Side-chain swaps in a nanobody against an archaeal recombinase-type protein

The starting design was a 116-residue nanobody (VHH) modelled against a resolvase/invertase-type recombinase catalytic domain-containing protein from Euryarchaeota, possibly a single domain of it. Every structure and outcome here is a computed prediction, and none comes from an assay.

Target sequence: MQPKNEELLKFEGIISELKRRDIVVLTHRPTRWGYVVDAVIPSEKVVILKMPDFFKFGVAMRMLQDLTTKLNGDGYQVLMMPRRKMNAEQISAFCDEISVKSPVLAA

Starting binder sequence: EVQLVESGGGLVQPGRSLTLSCAASGFSITLHILGWYRQAPGKQRELVAAIHYEDIGYADSVKGRFTISRDNAKNSIYLQMNSLRPEDTALYYCAALEIRNFQWYWGQGTQVTVSS

Predicted starting complex, target first:
Amino acid sequence: MQPKNEELLKFEGIISELKRRDIVVLTHRPTRWGYVVDAVIPSEKVVILKMPDFFKFGVAMRMLQDLTTKLNGDGYQVLMMPRRKMNAEQISAFCDEISVKSPVLAA
Amino acid sequence: EVQLVESGGGLVQPGRSLTLSCAASGFSITLHILGWYRQAPGKQRELVAAIHYEDIGYADSVKGRFTISRDNAKNSIYLQMNSLRPEDTALYYCAALEIRNFQWYWGQGTQVTVSS
């Protein structure tokens, strides 16, 4: 099943920016728990997931919590890719955050 | 420390407007899922409006009447509530989800009462 054009262009924009920065990114990677994650950046221990619809959250939020907890246990942190289009500046800013650790956890 | 501080609640008559504010400290709001929730007496807490980057969503009961916005320079989010109804009466909470670790942060709430 293909994502909508807007989601595909946004995701490809993020991947292209990471490649321009010489950062290895792996896409559509299965996990040992049965989830498939949208992108993995091994050098930064980051996983990128697509944002679910805010108001259809029920099962999605429980699965996201479960997946995030398991990823954190493997040393990975999660970033959420927004649903709407991102311009080049917004893509660059999103990619800047890949090496940023949570302020709460970093303290 | 991470803090969310709501303000702007009060008692208003039906049909009037209020603006709620939420100031965040201890983190940048740029990456978080931010939202307004409300809880009326005897009801479950419900999502009213949410924002993440440019993505905005509203509960059906408030569409066209409420507007969420943010000001990154002030590290704050807002809820403009127009055409208020008695059923909007609730304790309104500002909330942030730290996505990296799936950690929720909540304000203490600001009361909105819509009554004649």

Numbering is sequential along each chain and follows no antibody scheme. The binder's CDR2 lay against target Phe54 and the loop from Pro82 to Arg84. In CDR1, Leu31 met target Glu97, and Ile33 met target Met51 and Phe54. CDR3 ran along the target strand from Gln77 to Met80 and reached the helix bearing Met61 and Thr68. Each trial made one swap in the incumbent, the best binder so far, and was judged against it.

Trial 1, Arg100→Val, ranked lower. This CDR3 arginine had hydrogen bonded through its backbone to target Asn72 and Val78 and rested against Gln77, Leu79, Val100 and Ser102. It also formed a salt bridge with target Glu97 and hydrogen bonds to the target backbone at Glu97 and Val100. The variant could not be placed reliably, but valine presumably lacked the reach and charge for that network.

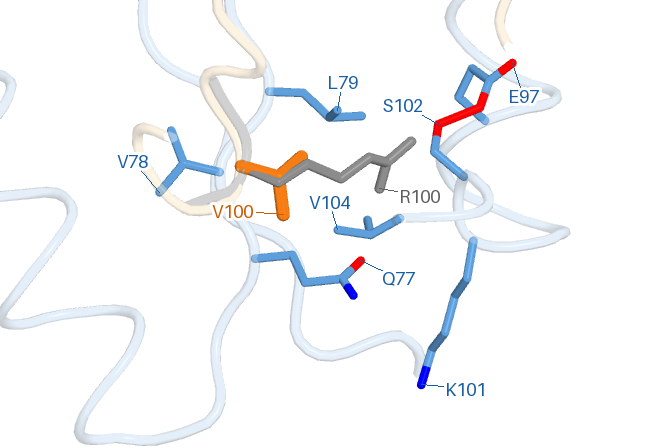
Arg100→Val near target Gln77, Val78, Leu79 and Glu97, with the old side chain gray, the new one orange and target residues blue. These views use one predicted model apiece and draw its polar contacts as dashes; some don't hold up in repeat predictions, and the text doesn't count them.

In trial 2, Glu98→His weakened the modelled interaction. The CDR3 glutamate had only grazed target Ser102, and the histidine variant gave no dependable pose. So slight a contact did not explain the loss.

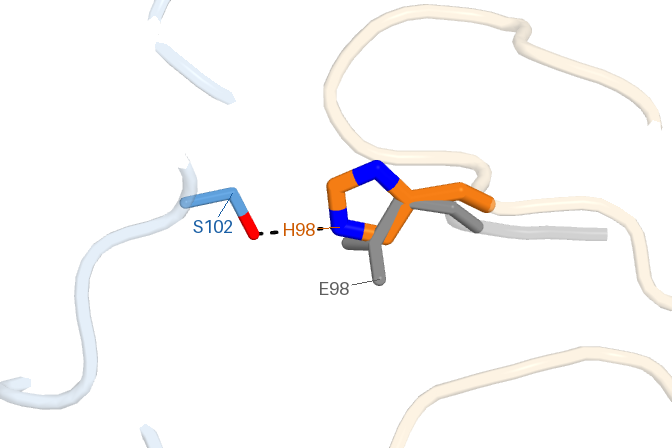
Glu98→His beside target Ser102.

Trial 3 was Arg100→Trp, and the modelled interface deteriorated. Tryptophan offered ample surface for packing along the target strand, but no charge to pair with target Glu97. Its placement was uncertain, though the outcome suggested that bulk could not replace arginine's flexible chain and polar tip.

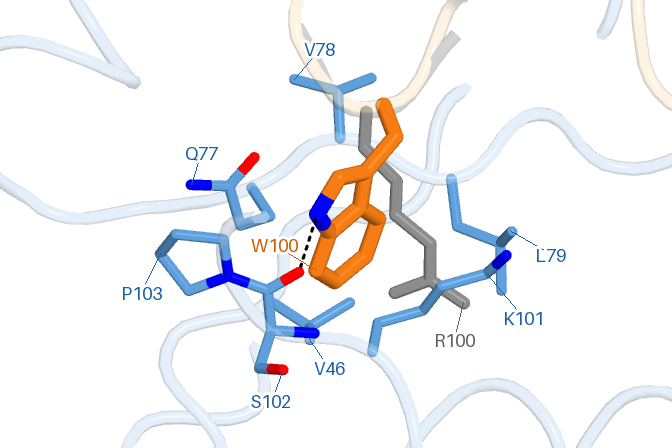
Arg100→Trp with target Gln77, Val78, Leu79, Lys101 and Ser102.

Arg100→Tyr, in trial 4, ranked below the incumbent, with no trustworthy binding geometry. Tyrosine can donate a hydrogen bond, but a neutral hydroxyl on a rigid ring was probably a poor substitute for a guanidinium group, which could engage target Glu97 and the nearby backbone together.

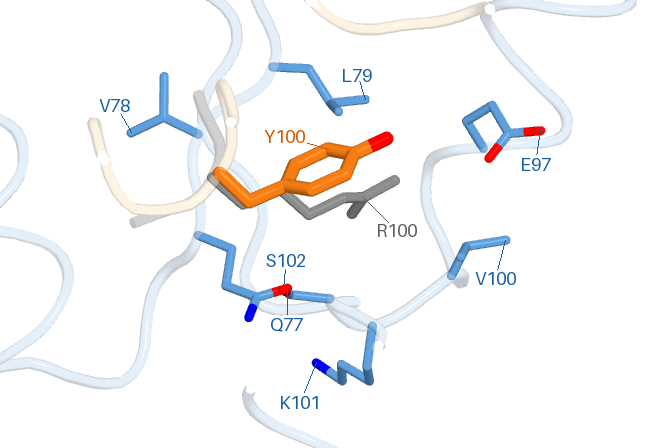
Arg100→Tyr laid onto the earlier design's pose, near target Leu79, Glu97 and Val100.

Trial 5, His52→Val, was expected to reduce affinity sharply. The CDR2 histidine had sat among target Met51, Phe54, Met80 and Pro82. No pose could be trusted for the variant. A plausible reading was that a short, branched side chain could not fill this largely nonpolar site as the flat ring had, despite being more hydrophobic.

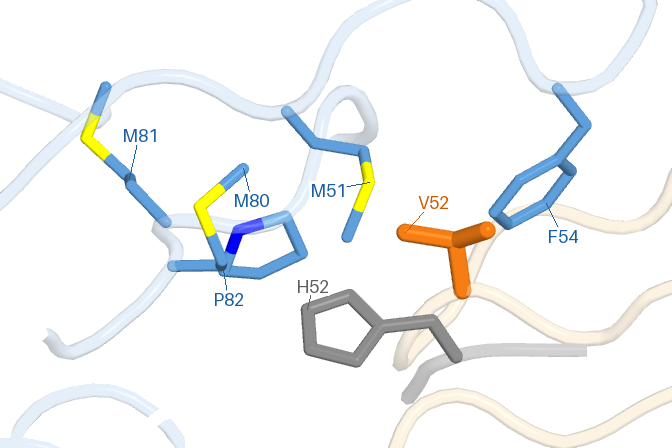
His52→Val laid onto the earlier design's pose, among target Met51, Phe54, Met80 and Pro82.

With Tyr58→Phe in trial 6, the ranking was essentially unchanged. Either ring at this CDR2 position merely brushed target Phe55, so the hydroxyl appeared to contribute little. Elsewhere, binder Arg100 lost its packing against target Ser102. The incumbent kept Tyr58.

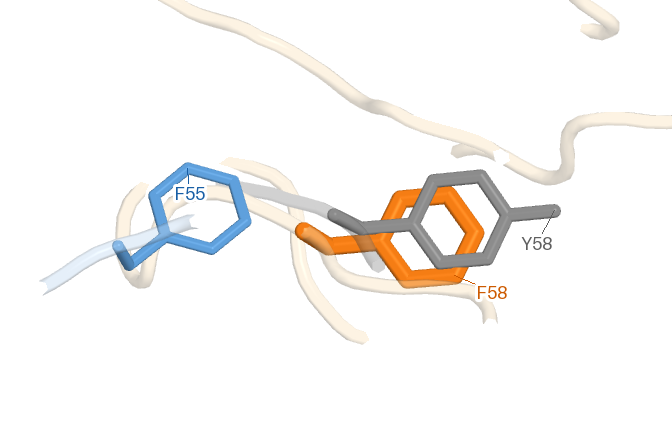
Tyr58→Phe next to target Phe55.

Trial 7 made the swap Phe102→Thr, and the modelled interaction got weaker. The CDR3 phenylalanine had lain across target Met61, Leu64, Gln65 and Thr68, on successive turns of a helix. The variant's position was unresolved, but threonine was likely too small to cover that face.

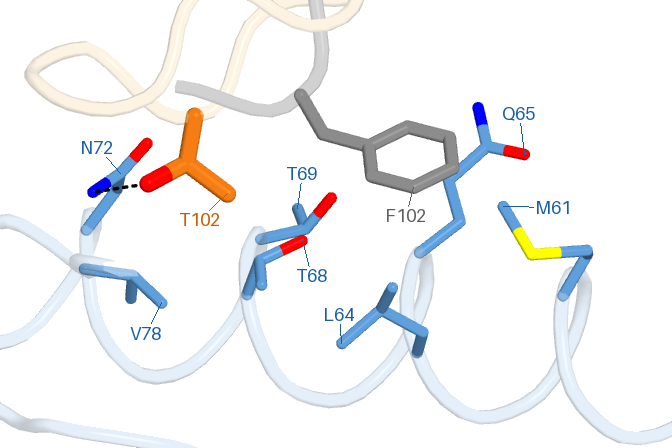
Phe102→Thr with target Met61, Leu64, Gln65 and Thr68.

In trial 8, Asp55→Leu ranked far lower. The CDR2 aspartate had nestled against target Phe54, Pro82, Arg83 and Arg84, hydrogen bonding to the backbone of both arginines. Leucine has a similar branched shape, but its side chain has neither charge nor hydrogen bond acceptors. No reliable pose emerged, and the loss of polar pairing with this basic loop seemed the likeliest cause.

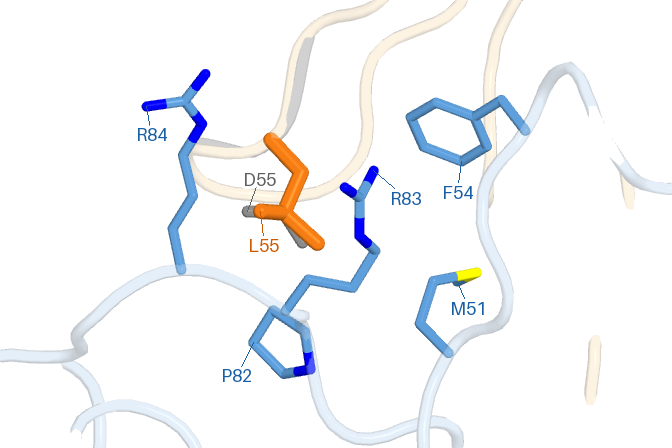
Asp55→Leu laid onto the earlier design's pose, by target Phe54, Pro82, Arg83 and Arg84.

Trial 9, Gly57→Val, improved the modelled interface. Glycine at this CDR2 position had scarcely reached target Phe54 and Phe55, whereas valine packed against target Phe54 and Phe57. Neighbouring contacts changed too: binder Ile33 gained target Phe57 and Met61, and framework Leu47 traded target Phe55 for Phe57. The added side chain appeared to knit a larger hydrophobic cluster around the target's aromatic rings. This variant became the incumbent.

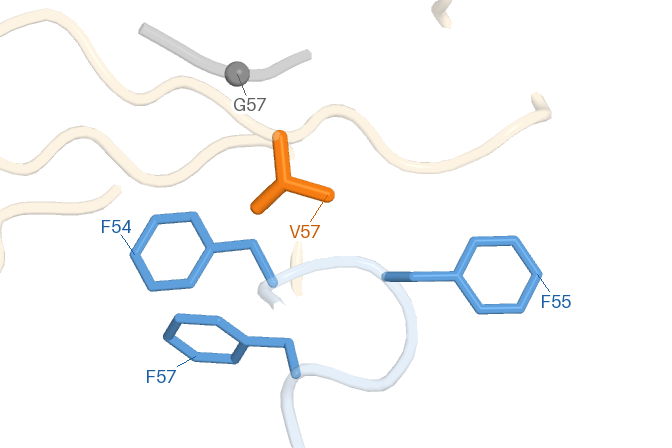
Gly57→Val with target Phe54, Phe55 and Phe57.

Asp55→Ser, in trial 10, made the modelled interaction much weaker. In the new incumbent, the aspartate leaned on target Arg83, hydrogen bonded to its backbone and formed a salt bridge with target Arg84. The serine variant had no convincing placement. Serine is polar but shorter and neutral, which suggested that polarity alone was insufficient here.

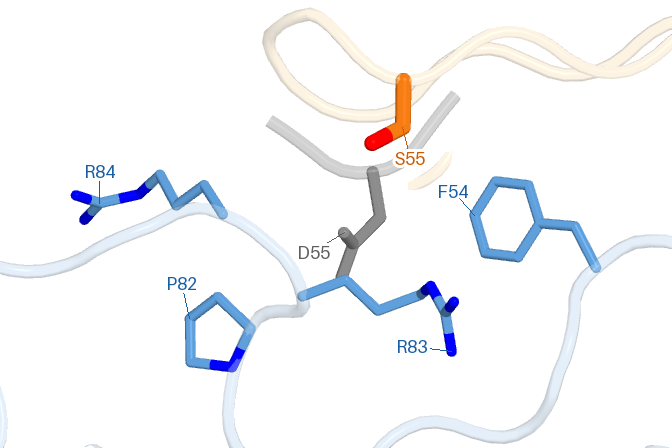
Asp55→Ser near target Phe54, Pro82, Arg83 and Arg84.

Trial 11, Leu31→Phe, was expected to enhance affinity. The CDR1 leucine had packed against target Glu97, and phenylalanine kept that contact while adding Ala93, a turn away on the same target helix. The broader ring probably covered more of the helix surface. Phe31 was carried forward with Val57.

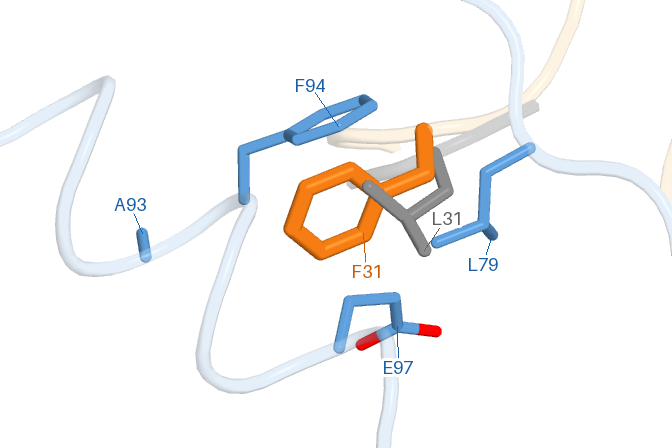
Leu31→Phe with target Leu79, Ala93, Phe94 and Glu97.

In trial 12, Phe31→Val ranked lower. Valine held on to target Glu97 and touched Leu79, but gave up Ala93. Binder Arg100 also lost a hydrogen bond it had been making to target Gln77. Both smaller residues tried at position 31 missed Ala93, consistent with the ring's reach being useful. Phe31 stayed.

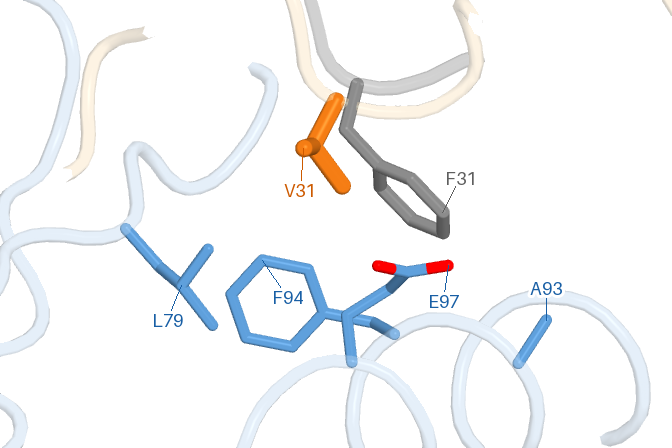
Phe31→Val beside target Leu79, Ala93, Phe94 and Glu97.

Trial 13 was Asn101→Val, and the modelled interaction got stronger. In the incumbent, this CDR3 asparagine made only glancing contact with target Thr68, Asn72 and Ser102. Valine settled against target Gln77, Ser102 and Leu105, so the gain plausibly came from replacing a loosely engaged amide with compact nonpolar packing. Binder Arg100 picked up target Lys101 and lost its hydrogen bond to Gln77, suggesting that this bond was dispensable. Val101 joined the incumbent.

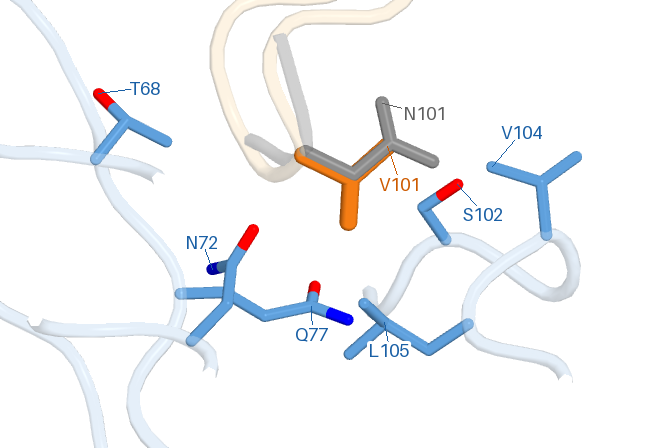
Asn101→Val among target Thr68, Asn72, Gln77, Ser102 and Leu105.

With Asp55→Phe in trial 14, the modelled interface deteriorated severely. Aspartate had been contacting target Phe54, Arg83 and Arg84 and bonding to the Arg83 backbone. An aromatic ring can in principle stack on phenylalanine or arginine, but no credible pose was found. As with leucine, the missing carboxylate probably outweighed any added nonpolar surface.

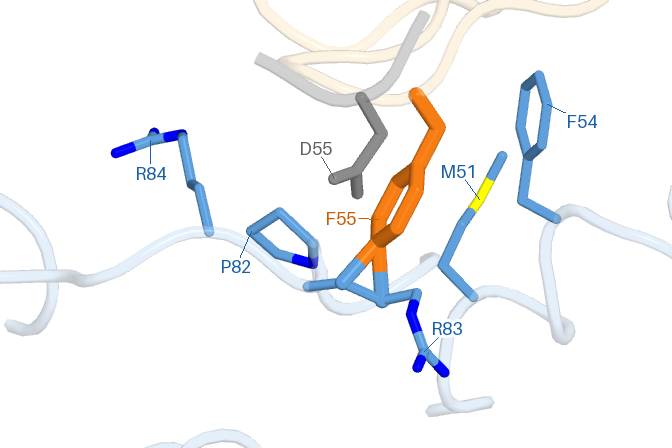
Asp55→Phe with target Met51, Phe54, Arg83 and Arg84.

Trial 15, Arg100→His, ranked far below the incumbent. Arginine still bridged the target strand and Glu97, now with packing against target Lys101 as well. The variant's binding mode was uncertain. Histidine is shorter and mostly uncharged at neutral pH, so it likely shared the other replacements' inability to deliver a positive group to Glu97.

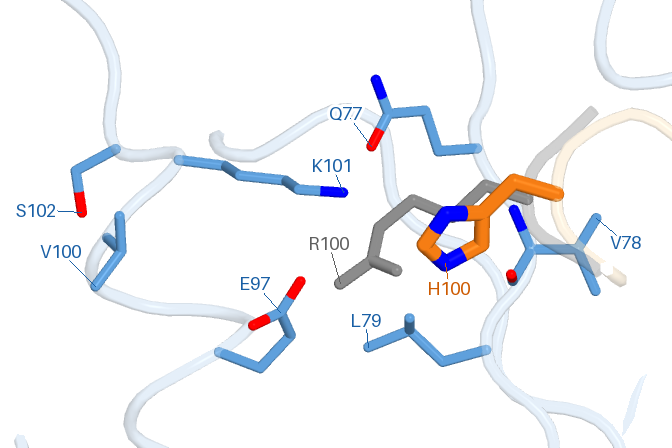
Arg100→His near target Gln77, Leu79, Glu97, Val100 and Lys101.

In trial 16, Asp55→Glu was expected to reduce affinity. Glutamate still packed against target Phe54 and Arg83, but lost the Arg83 backbone hydrogen bond and the contact with Arg84. Keeping the charge may explain why the penalty was milder than for leucine, serine or phenylalanine, while the extra methylene apparently put the carboxylate out of register with the loop.

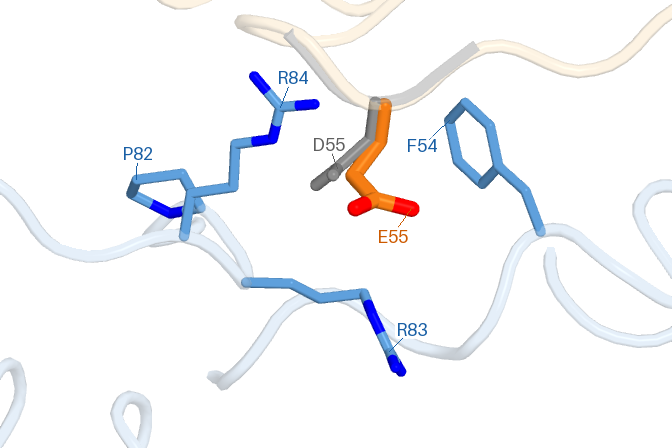
Asp55→Glu beside target Phe54, Pro82, Arg83 and Arg84.

Phe102→Leu, in trial 17, greatly weakened the modelled interaction. The incumbent's ring had covered target Leu64, Gln65 and Thr68, and the leucine variant could not be positioned with confidence. Together with the threonine result, this suggested that the helix favored a broad, flat side chain, with hydrophobicity alone falling short.

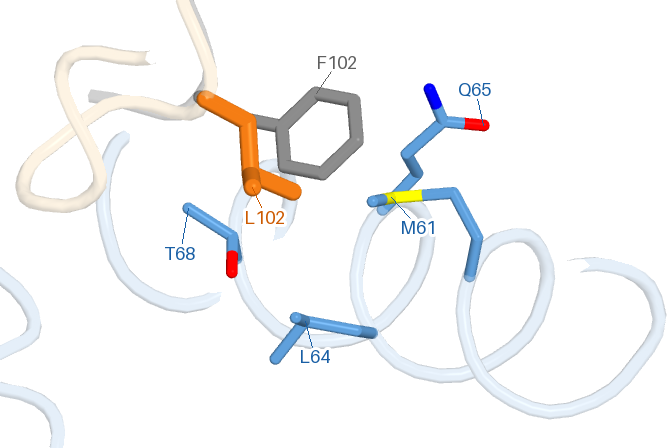
Phe102→Leu with target Met61, Leu64, Gln65 and Thr68.

Trial 18, Trp104→Leu, ranked lower. The CDR3 tryptophan had only skimmed target Phe57 and Met61, and leucine made no persistent target contact. Binder His52 also lost its packing against target Pro82. The direct contacts explained little, although the tryptophan may have helped support the binding loops. Trp104 was retained.

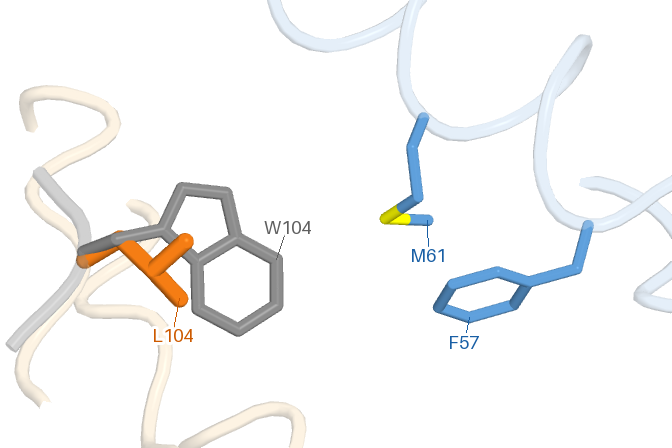
Trp104→Leu near target Phe57 and Met61.

The best design overall was the incumbent from trial 13, carrying Leu31→Phe + Gly57→Val + Asn101→Val. It ranked far higher than the start, and its interface was predicted with confidence.

Final binder sequence: EVQLVESGGGLVQPGRSLTLSCAASGFSITFHILGWYRQAPGKQRELVAAIHYEDIVYADSVKGRFTISRDNAKNSIYLQMNSLRPEDTALYYCAALEIRVFQWYWGQGTQVTVSS

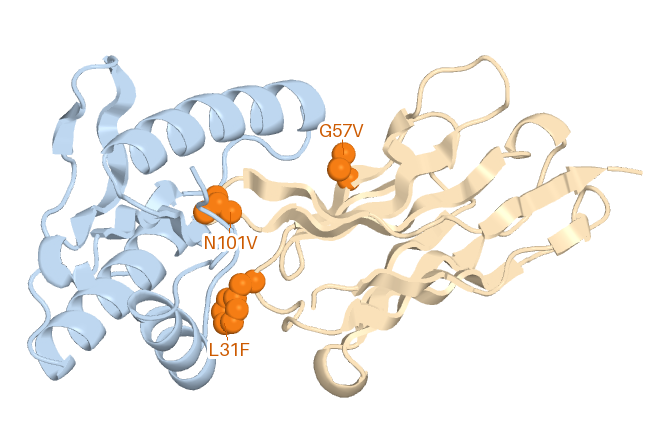
The whole final complex, with the target pale blue, the binder pale orange and the side chains that differ from the start as orange spheres.

Against this target, the predictions favored two charged anchors on the binder. Arg100 paired its backbone with the target strand at Val78 while reaching target Glu97, and Asp55 set a short acidic side chain against the target's Arg83 and Arg84 loop. Around them, flat rings were preferred: His52 among target Met51, Phe54, Met80 and Pro82; Phe102 on target Leu64, Gln65 and Thr68; and Phe31 on target Ala93 and Glu97. Compact nonpolar side chains suited two loosely engaged positions, with Val57 joining binder Ile33, Leu47 and Ala50 at the target's Phe54 and Phe57 patch, and Val101 meeting target Gln77, Ser102 and Leu105.

The predictions disfavored neutral replacements for either anchor, a longer acid at binder position 55, and smaller non-aromatic residues at 31, 52 or 102. Light contact did not make a position free to change, since binder Tyr58 tolerated phenylalanine but the swaps at Glu98 and Trp104 both ranked lower. The predicted gains came from adding nonpolar packing where contact was sparse while leaving the anchors in place.